# Nanobody variants against an antibiotic biosynthesis monooxygenase

The target is an antibiotic biosynthesis monooxygenase from Thermoleophilia.

Target sequence: MAETVVVAVFNTKEGKEEALAEGLRNATEQTHKEEGCLLYALHRDVQEPTRFALIERWRSREDLDAHLQQPYITALGEIAGEILADPPQVHIMEPAPAGDAAKGALSGS

Starting nanobody, numbered sequentially along the chain: QVQLVESGGGLVQAGGSLRLSCAASGSIPIPMSPGWYRQAPGKERELVAAIYILHYIEYADSVKGRFTISRDNAKNTVYLQMNSLKPEDTAVYYCNFDVVVEVDGRDRQRDYWGKGTPVTVSS

Predicted starting complex, target first:
């Protein structure tokens, strides 16, 4: 089965940046324990401190679906309404290879 | 054979409560952003409530504090608890599963909609 790629973007309310950072750090640590997680990489925007992104690779879509049901993901969701300015922008993607194969692939392969 | 089956609608007096259910049958995956929408006669369909990734829940302003969306992933079912109903809540309520399915070896986004369940709130 083809790997599933996710790009997720989060925008916090002003002043809630460190609260989201802590929540996403915890979620990242737990997610890295999942067998189906191939990459789960947290990023902060260098110019917009309220913006965060996750770049993810999952072994299968089924593994992504299982991840979304985990208690630590649901727990993060319970506080997200107080922290986020808008809903997370989540994009489920497939690779669209172009150019040099090594440079066109996500790290960790 | 992929179906969304809605239930729980009907006629209720203002101030009353209803609980809507939307269950997926067949091989529909767990949705990313399940939601409830409604359409009153002569109006456009509008969002009522949706559950996003990370359990971020969005409600229409007109229903905040009165309606609660929830899900049971084991049953692949989504619920809408509607309390303190008002005549302006009268509409056909639709559930939506926005899922990603594999087609020809590729993941594709697909929207599944229920047929709708009528809710009438009398004054």
């Amino acid at each position: 089965m083809a790997e599933t790629v996710v790009v997720a973007v989060f925008n916090t309310k002003e002043g809630k940046e460190e609260a989201l950072a802590e929540g996403l750090r915890n979620a990242t640590e737990q997610t890295h324990k999942e067998e189906g997680c191939l990459l789960y990489a947290l990023h902060r925007d260098v110019q917009e401190p309220t913006r965060f992104a996750l770049i993810e690779r999952w072994r299968s879509r089924e593994d992504l679906d299982a991840h979304l049901q985990q208690p630590y993901i649901t727990a993060l969701g319970e506080i997200a309404g107080e922290i986020l300015a808008d809903p997370p922008q989540v994009h489920i993607m497939e690779p669209a290879p172009a150019g040099d194969a090594a440079k066109g692939a996500l790290s960790g392969s | 054979q992929v179906q969304l089956v809605e239930s729980g609608g009907g006629l209720v007096q203002a101030g009353g409560s209803l609980r809507l259910s939307c269950a997926a049958s067949g091989s529909i995956p767990i949705p990313m952003s399940p939601g409830w929408y409604r359409q009153a006669p002569g109006k456009e369909r509008e969002l009522v409530a949706a559950i996003y990734i990370l359990h971020y829940i969005e409600y229409a302003d007109s229903v905040k504090g009165r309606f609660t969306i929830s899900r049971d992933n084991a049953k692949n079912t989504v619920y809408l608890q509607m309390n303190s109903l008002k005549p302006e809540d009268t509409a056909v309520y639709y559930c939506n599963f926005d899922v990603v399915v594999e087609v020809d070896g590729r993941d594709r986004q697909r929207d599944y909609w229920g047929k709708g369940t009528p809710v009438t709130v009398s004054s």

All structures and binding outcomes here are computed rather than measured.

## Y56R/V101G

This variant replaces binder Tyr56 in CDR2 and Val101 in CDR3. Their contacts are unknown because the starting nanobody, the initial baseline, has no reliably modelled position on the target. Applied to the baseline, the pair is predicted to disfavor binding and is dropped. The variant's placement is also uncertain, and neither mutation can be singled out.

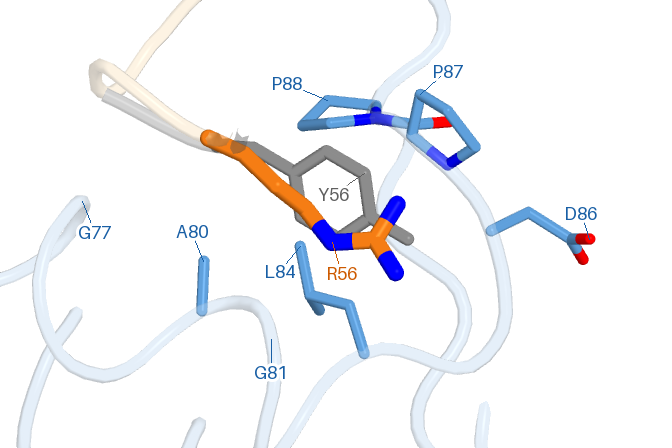
Y56R near target Ala80, Leu84 and Pro87, with the old side chain gray, the new one orange and target residues blue. Dashes in these pictures mark polar contacts in a single prediction; only those that persist from model to model count as bonds in the text.

## E102D

Binder Glu102 in CDR3, whose partners are undefined, becomes the shorter aspartate. Once E102D is in the sequence, affinity is expected to be about unchanged, and the baseline stays. Asp102 keeps the negative charge but makes no consistent target contact.

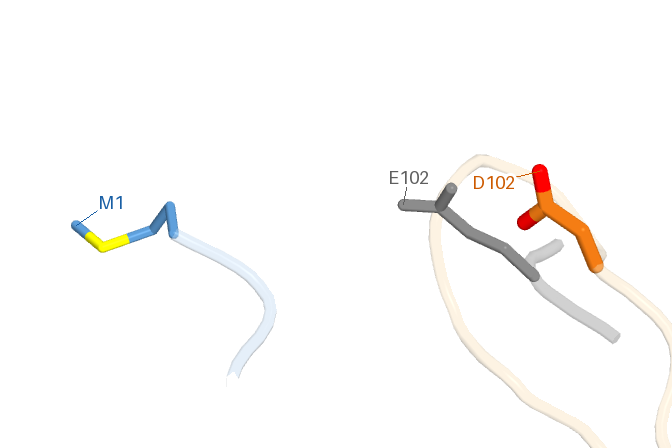
E102D with target Met1.

## M32L/L54E

Binder Met32 in CDR1 becomes leucine and Leu54 in CDR2 becomes glutamate; neither has assigned contacts. The model indicates impaired binding, so both are discarded. The complex remains unresolved. Adding a charge at position 54 is the larger chemical change, but its effect is not isolated.

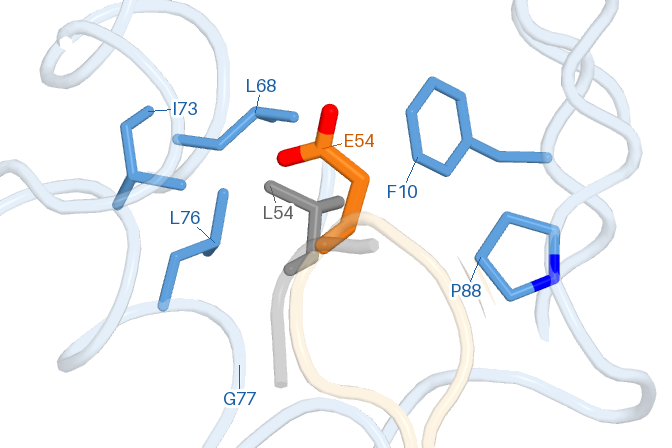
L54E near target Phe10, Leu68, Ile73 and Pro88.

## M32R

Binder Met32, still without known partners, becomes a positively charged arginine. Checked in silico, the mutation looks neutral and is not retained. With no dependable placement, this says little about what the position prefers.

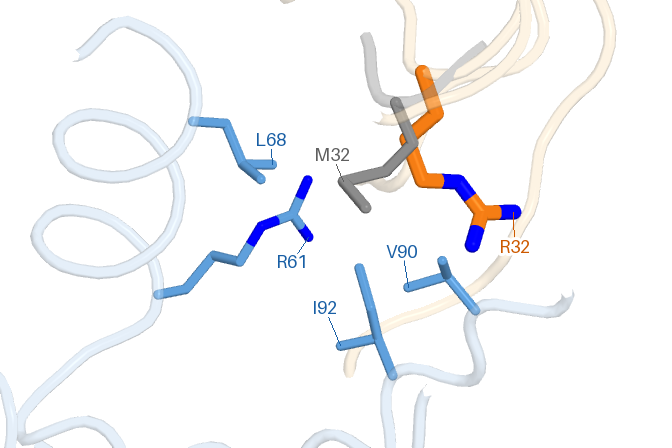
M32R with target Arg61, Leu68, Val90 and Ile92.

## I53Q/E102R

This variant makes binder Ile53 in CDR2 polar and reverses the charge of Glu102, both with undetermined contacts. Its predicted binding parallels that of the baseline, which stands. No trustworthy interface emerges to explain the tolerance.

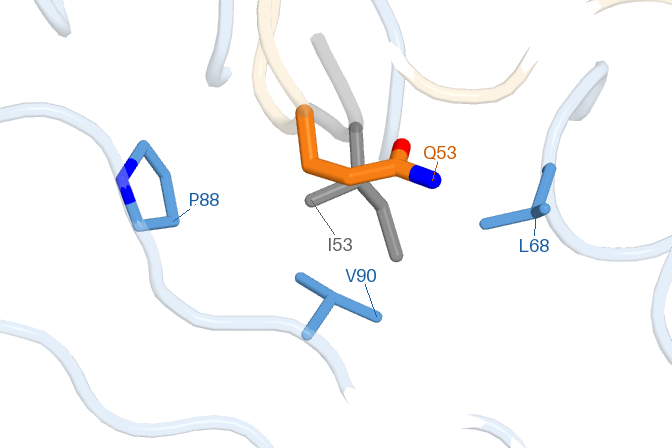
I53Q with target Leu68, Pro88 and Val90.

## L54D

Binder Leu54, its contacts unknown, becomes aspartate. Applied alone, L54D is predicted to disfavor binding, so leucine stays. The geometry is again uncertain, but both variants with an acid here lose ground, suggesting that the position suits a hydrophobic side chain better than a negative one.

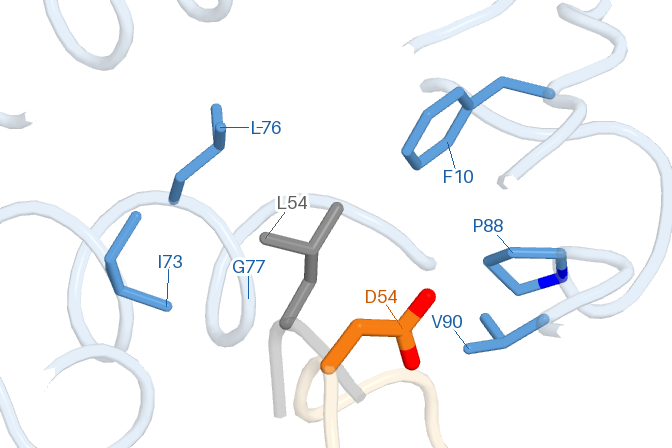
L54D near target Phe10, Ile73, Leu76 and Pro88.

## P31I/R106H

Binder Pro31 in CDR1 becomes isoleucine and Arg106 in CDR3 becomes histidine; neither original has defined contacts. With both in the sequence, affinity is expected to be higher, and this variant becomes the baseline.

The nanobody now has a credible position on the target. His106 rests against target Glu94 and hydrogen-bonds to it, a pairing suited to the donor nitrogen of an imidazole ring. Ile31 makes no lasting contact, although removing proline may reshape CDR1. Either mutation could account for the gain.

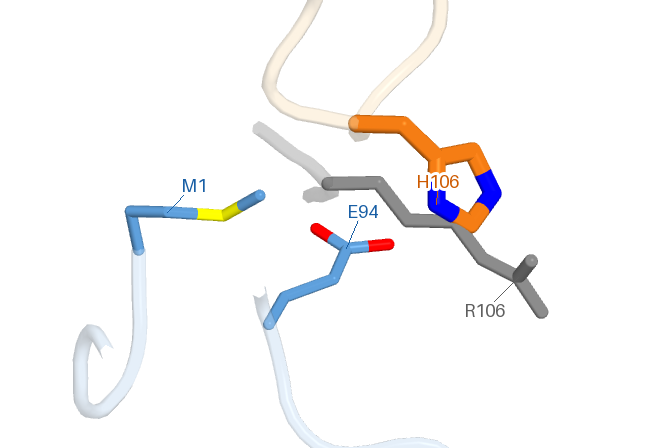
R106H with target Met1 and Glu94.

## D107T

Binder Asp107 in CDR3, which lies against target Arg61 and forms a salt bridge with it, becomes threonine. Modelling indicates impaired binding, and aspartate is kept. Thr107 only grazes target Arg61, Ile92 and Glu94, while contact with target Pro88 passes from binder Leu54 to Ile53. The likely cost is the lost charge pair, which a neutral hydroxyl cannot replace.

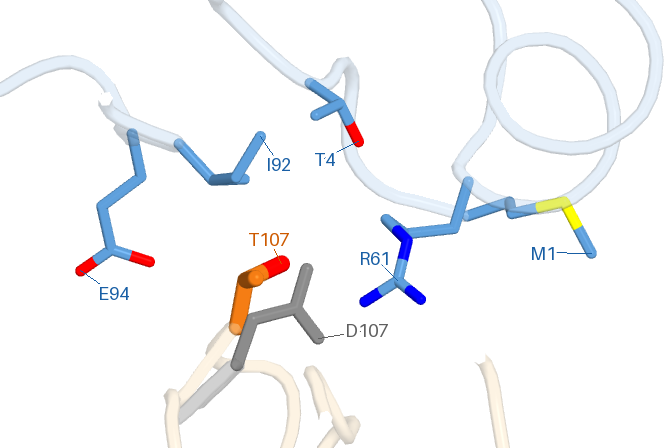
D107T near target Arg61, Ile92 and Glu94.

## Y56R

In the present baseline, binder Tyr56 sits against target Ala80, Gly81, Leu84, Asp86, Pro87 and Pro88. Checked computationally, replacing it with arginine looks like a downgrade and is rejected. The nanobody can no longer be placed reliably. Despite Asp86, this patch is mostly nonpolar and probably suits a flat ring better than a flexible, charged chain.

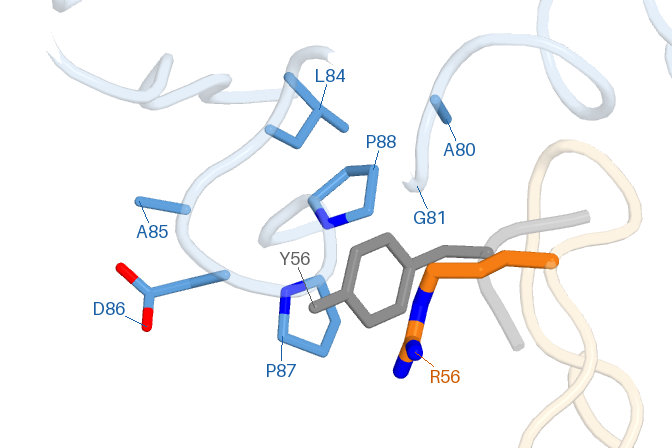
Y56R near target Ala80, Leu84, Asp86 and Pro87.

## Y56W

Binder Tyr56, on that same patch, becomes tryptophan. The variant's modelled binding parallels that of the baseline, so tyrosine remains. Trp56 touches the same target residues, and binder Leu54 gains contact with target Val90. An aromatic face seems to be what matters, with no evident benefit from a larger ring.

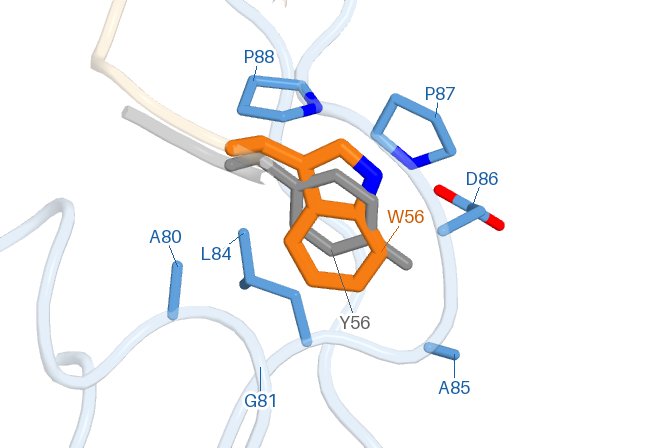
Y56W near target Ala80, Leu84, Pro87 and Pro88.

## E102N/D107E

Binder Glu102, which only brushes target Arg61, becomes asparagine, while Asp107, salt-bridged to that arginine, becomes glutamate. Applied to the baseline, the pair is predicted to be binding-neutral and is not adopted.

Glu107 preserves the bridge and adds a backbone hydrogen bond with target Glu94, whereas Asn102 has no stable partner. Binder Val100 gains contact with target Ile92, and binder Pro29 loses contact with Arg61. Keeping an acid at position 107 plausibly explains the tolerance.

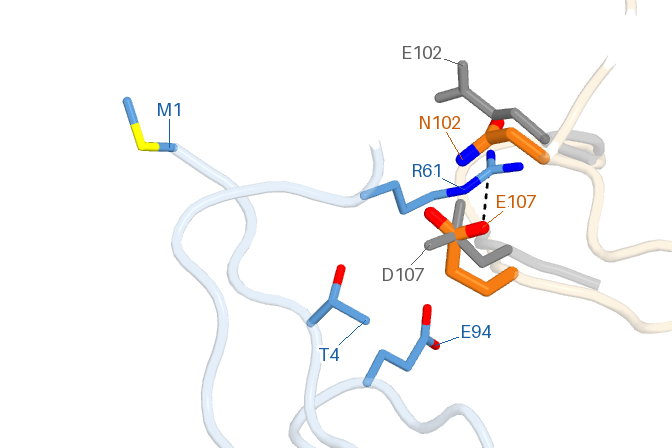
E102N/D107E with target Met1, Thr4, Arg61 and Glu94.

## Y56L/D107S

Leucine replaces binder Tyr56 on the patch around target Pro87, and serine replaces Asp107 opposite target Arg61. The computed result is impaired binding, and the baseline holds. The variant has no well-defined bound arrangement. Losing the ring and losing the charge may both contribute, in line with the earlier single mutations.

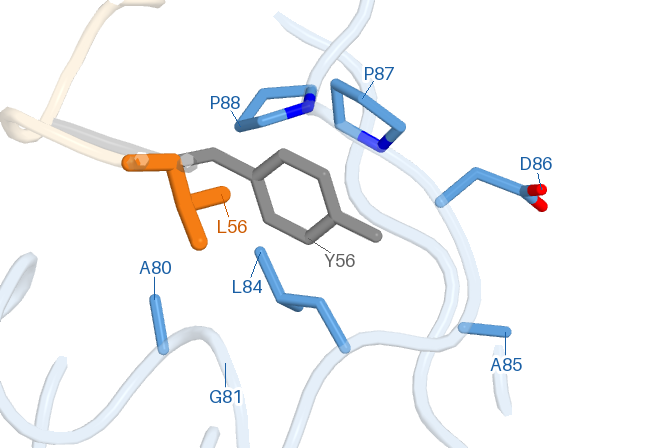
Y56L near target Ala80, Leu84, Pro87 and Pro88.

## Y52V/D107N

Binder Tyr52 in CDR2, which leans on target Pro87, becomes valine, and Asp107, paired with target Arg61, becomes asparagine. In silico this looks like a large downgrade, and it is discarded. New contacts cannot be assigned. Asparagine resembles aspartate but cannot form a salt bridge, and valine offers proline no aromatic face; either loss or both could be responsible.

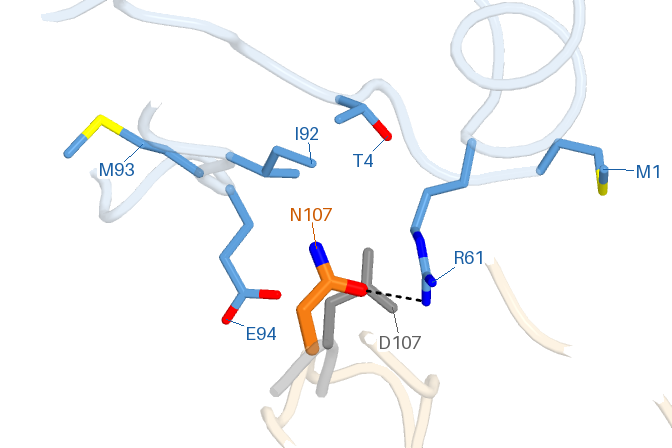
D107N near target Arg61, Ile92 and Glu94.

## P29A

Binder Pro29 in CDR1, in contact with target Arg61, becomes alanine. The variant outperforms the baseline in predicted binding and replaces it. Ala29 still touches Arg61, and binder Glu102 now forms a salt bridge with that arginine, while binder Val100 loses contact with it. Removing the proline's backbone constraint may let the loops settle into better charge pairing.

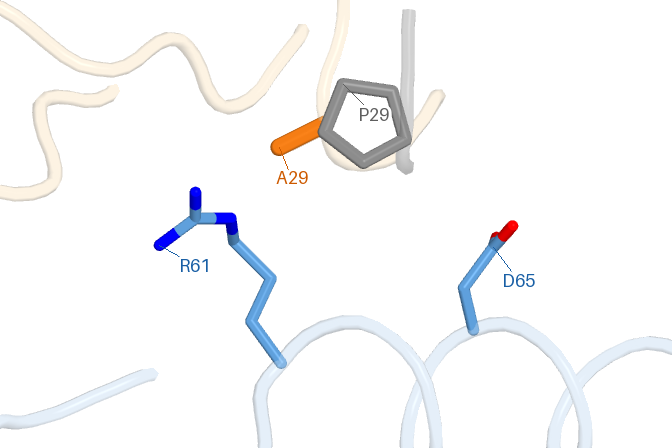
P29A with target Arg61 and Asp65.

## I53E/Y56L

Binder Ile53, nestled against target Leu68 and Val90, becomes glutamate. Tyr56, covering target Ala80, Leu84 and Asp86 through Pro88, becomes leucine. Once both are present, affinity is expected to be far lower, and neither is kept. The binding geometry becomes uncertain. A carboxylate facing nonpolar side chains could compound the loss of the ring, though the effects are not separated.

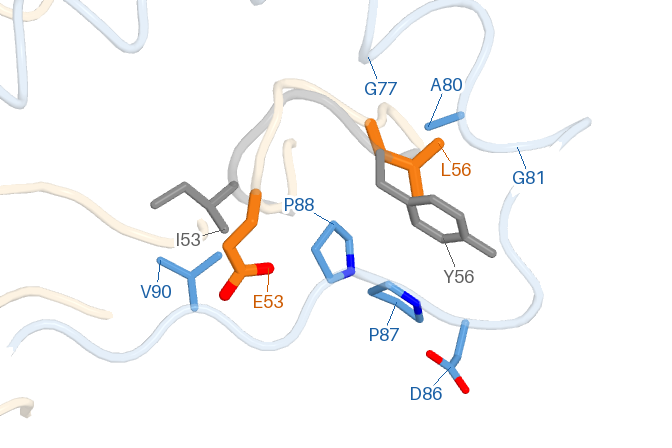
I53E/Y56L near target Ala80, Pro87, Pro88 and Val90.

## E58K

Binder Glu58 in CDR2, in marginal contact with target Pro87, becomes lysine. The model gives essentially unaltered binding, so glutamate stays. Lys58 has no persistent target contact, suggesting that the position is too peripheral for its charge to matter much.

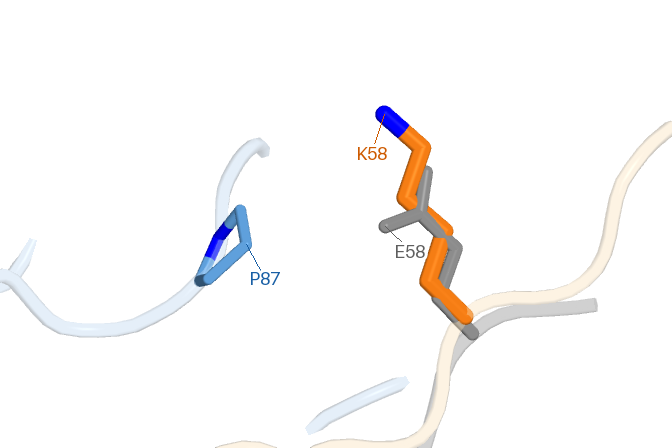
E58K with target Pro87.

## P34V/H55G

Binder Pro34 in CDR1, which has no regular target partner, becomes valine. His55 in CDR2, which lies against target Thr74 and Gly77, becomes glycine. Checked in silico, the pair looks like an upgrade and is carried forward.

Val34 likewise has no regular partner, and Gly55 only skims Gly77, so the contacts do not explain the gain. A more favorable loop shape is possible, but neither mutation can be credited alone.

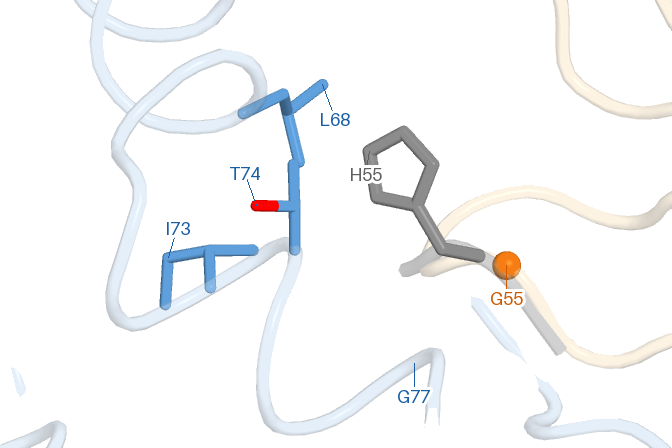
H55G with target Leu68, Ile73, Thr74 and Gly77.

## P29A/P31I/P34V/H55G/R106H

The best design overall combines these mutations. Its predicted binding is far better than that of the starting nanobody, and its interface is modelled with confidence.

Final sequence: QVQLVESGGGLVQAGGSLRLSCAASGSIAIIMSVGWYRQAPGKERELVAAIYILGYIEYADSVKGRFTISRDNAKNTVYLQMNSLKPEDTAVYYCNFDVVVEVDGHDRQRDYWGKGTPVTVSS

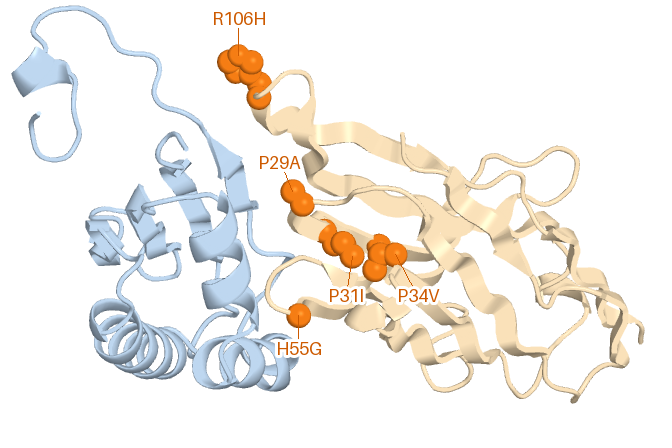
The whole final complex, with the target pale blue, the binder pale orange and side chains that differ from the start as orange spheres.

## What the predictions favor

The predictions favor acidic binder side chains around target Arg61. Asp107 has the strongest support, and glutamate appears acceptable there. Binder Glu102 also forms a salt bridge with the arginine, Ala29 and Ile30 rest against it, and Ile30 reaches target Leu64. Binder His106 supplies a hydrogen bond to target Glu94.

Elsewhere, the modelled interface is mainly nonpolar. Binder position 56 favors an aromatic ring, tyrosine or tryptophan, over target Ala80, Leu84 and Asp86 through Pro88, with binder Tyr52 also meeting Pro87. Hydrophobic binder residues cover the rest: Met32 on target Val90 and Ile92, Ile53 on Leu68 and Val90, and Leu54 on Phe10 and Pro88.

Alanine is preferred to proline at binder position 29, whereas Ile31, Val34, Gly55 and His106 are supported only as members of pairs. The predictions argue against a neutral residue at 107, an acid at 54 and a nonaromatic residue at 56. Valine at 52 and glutamate at 53 also warrant caution, since each appears in a double mutant with a large predicted loss.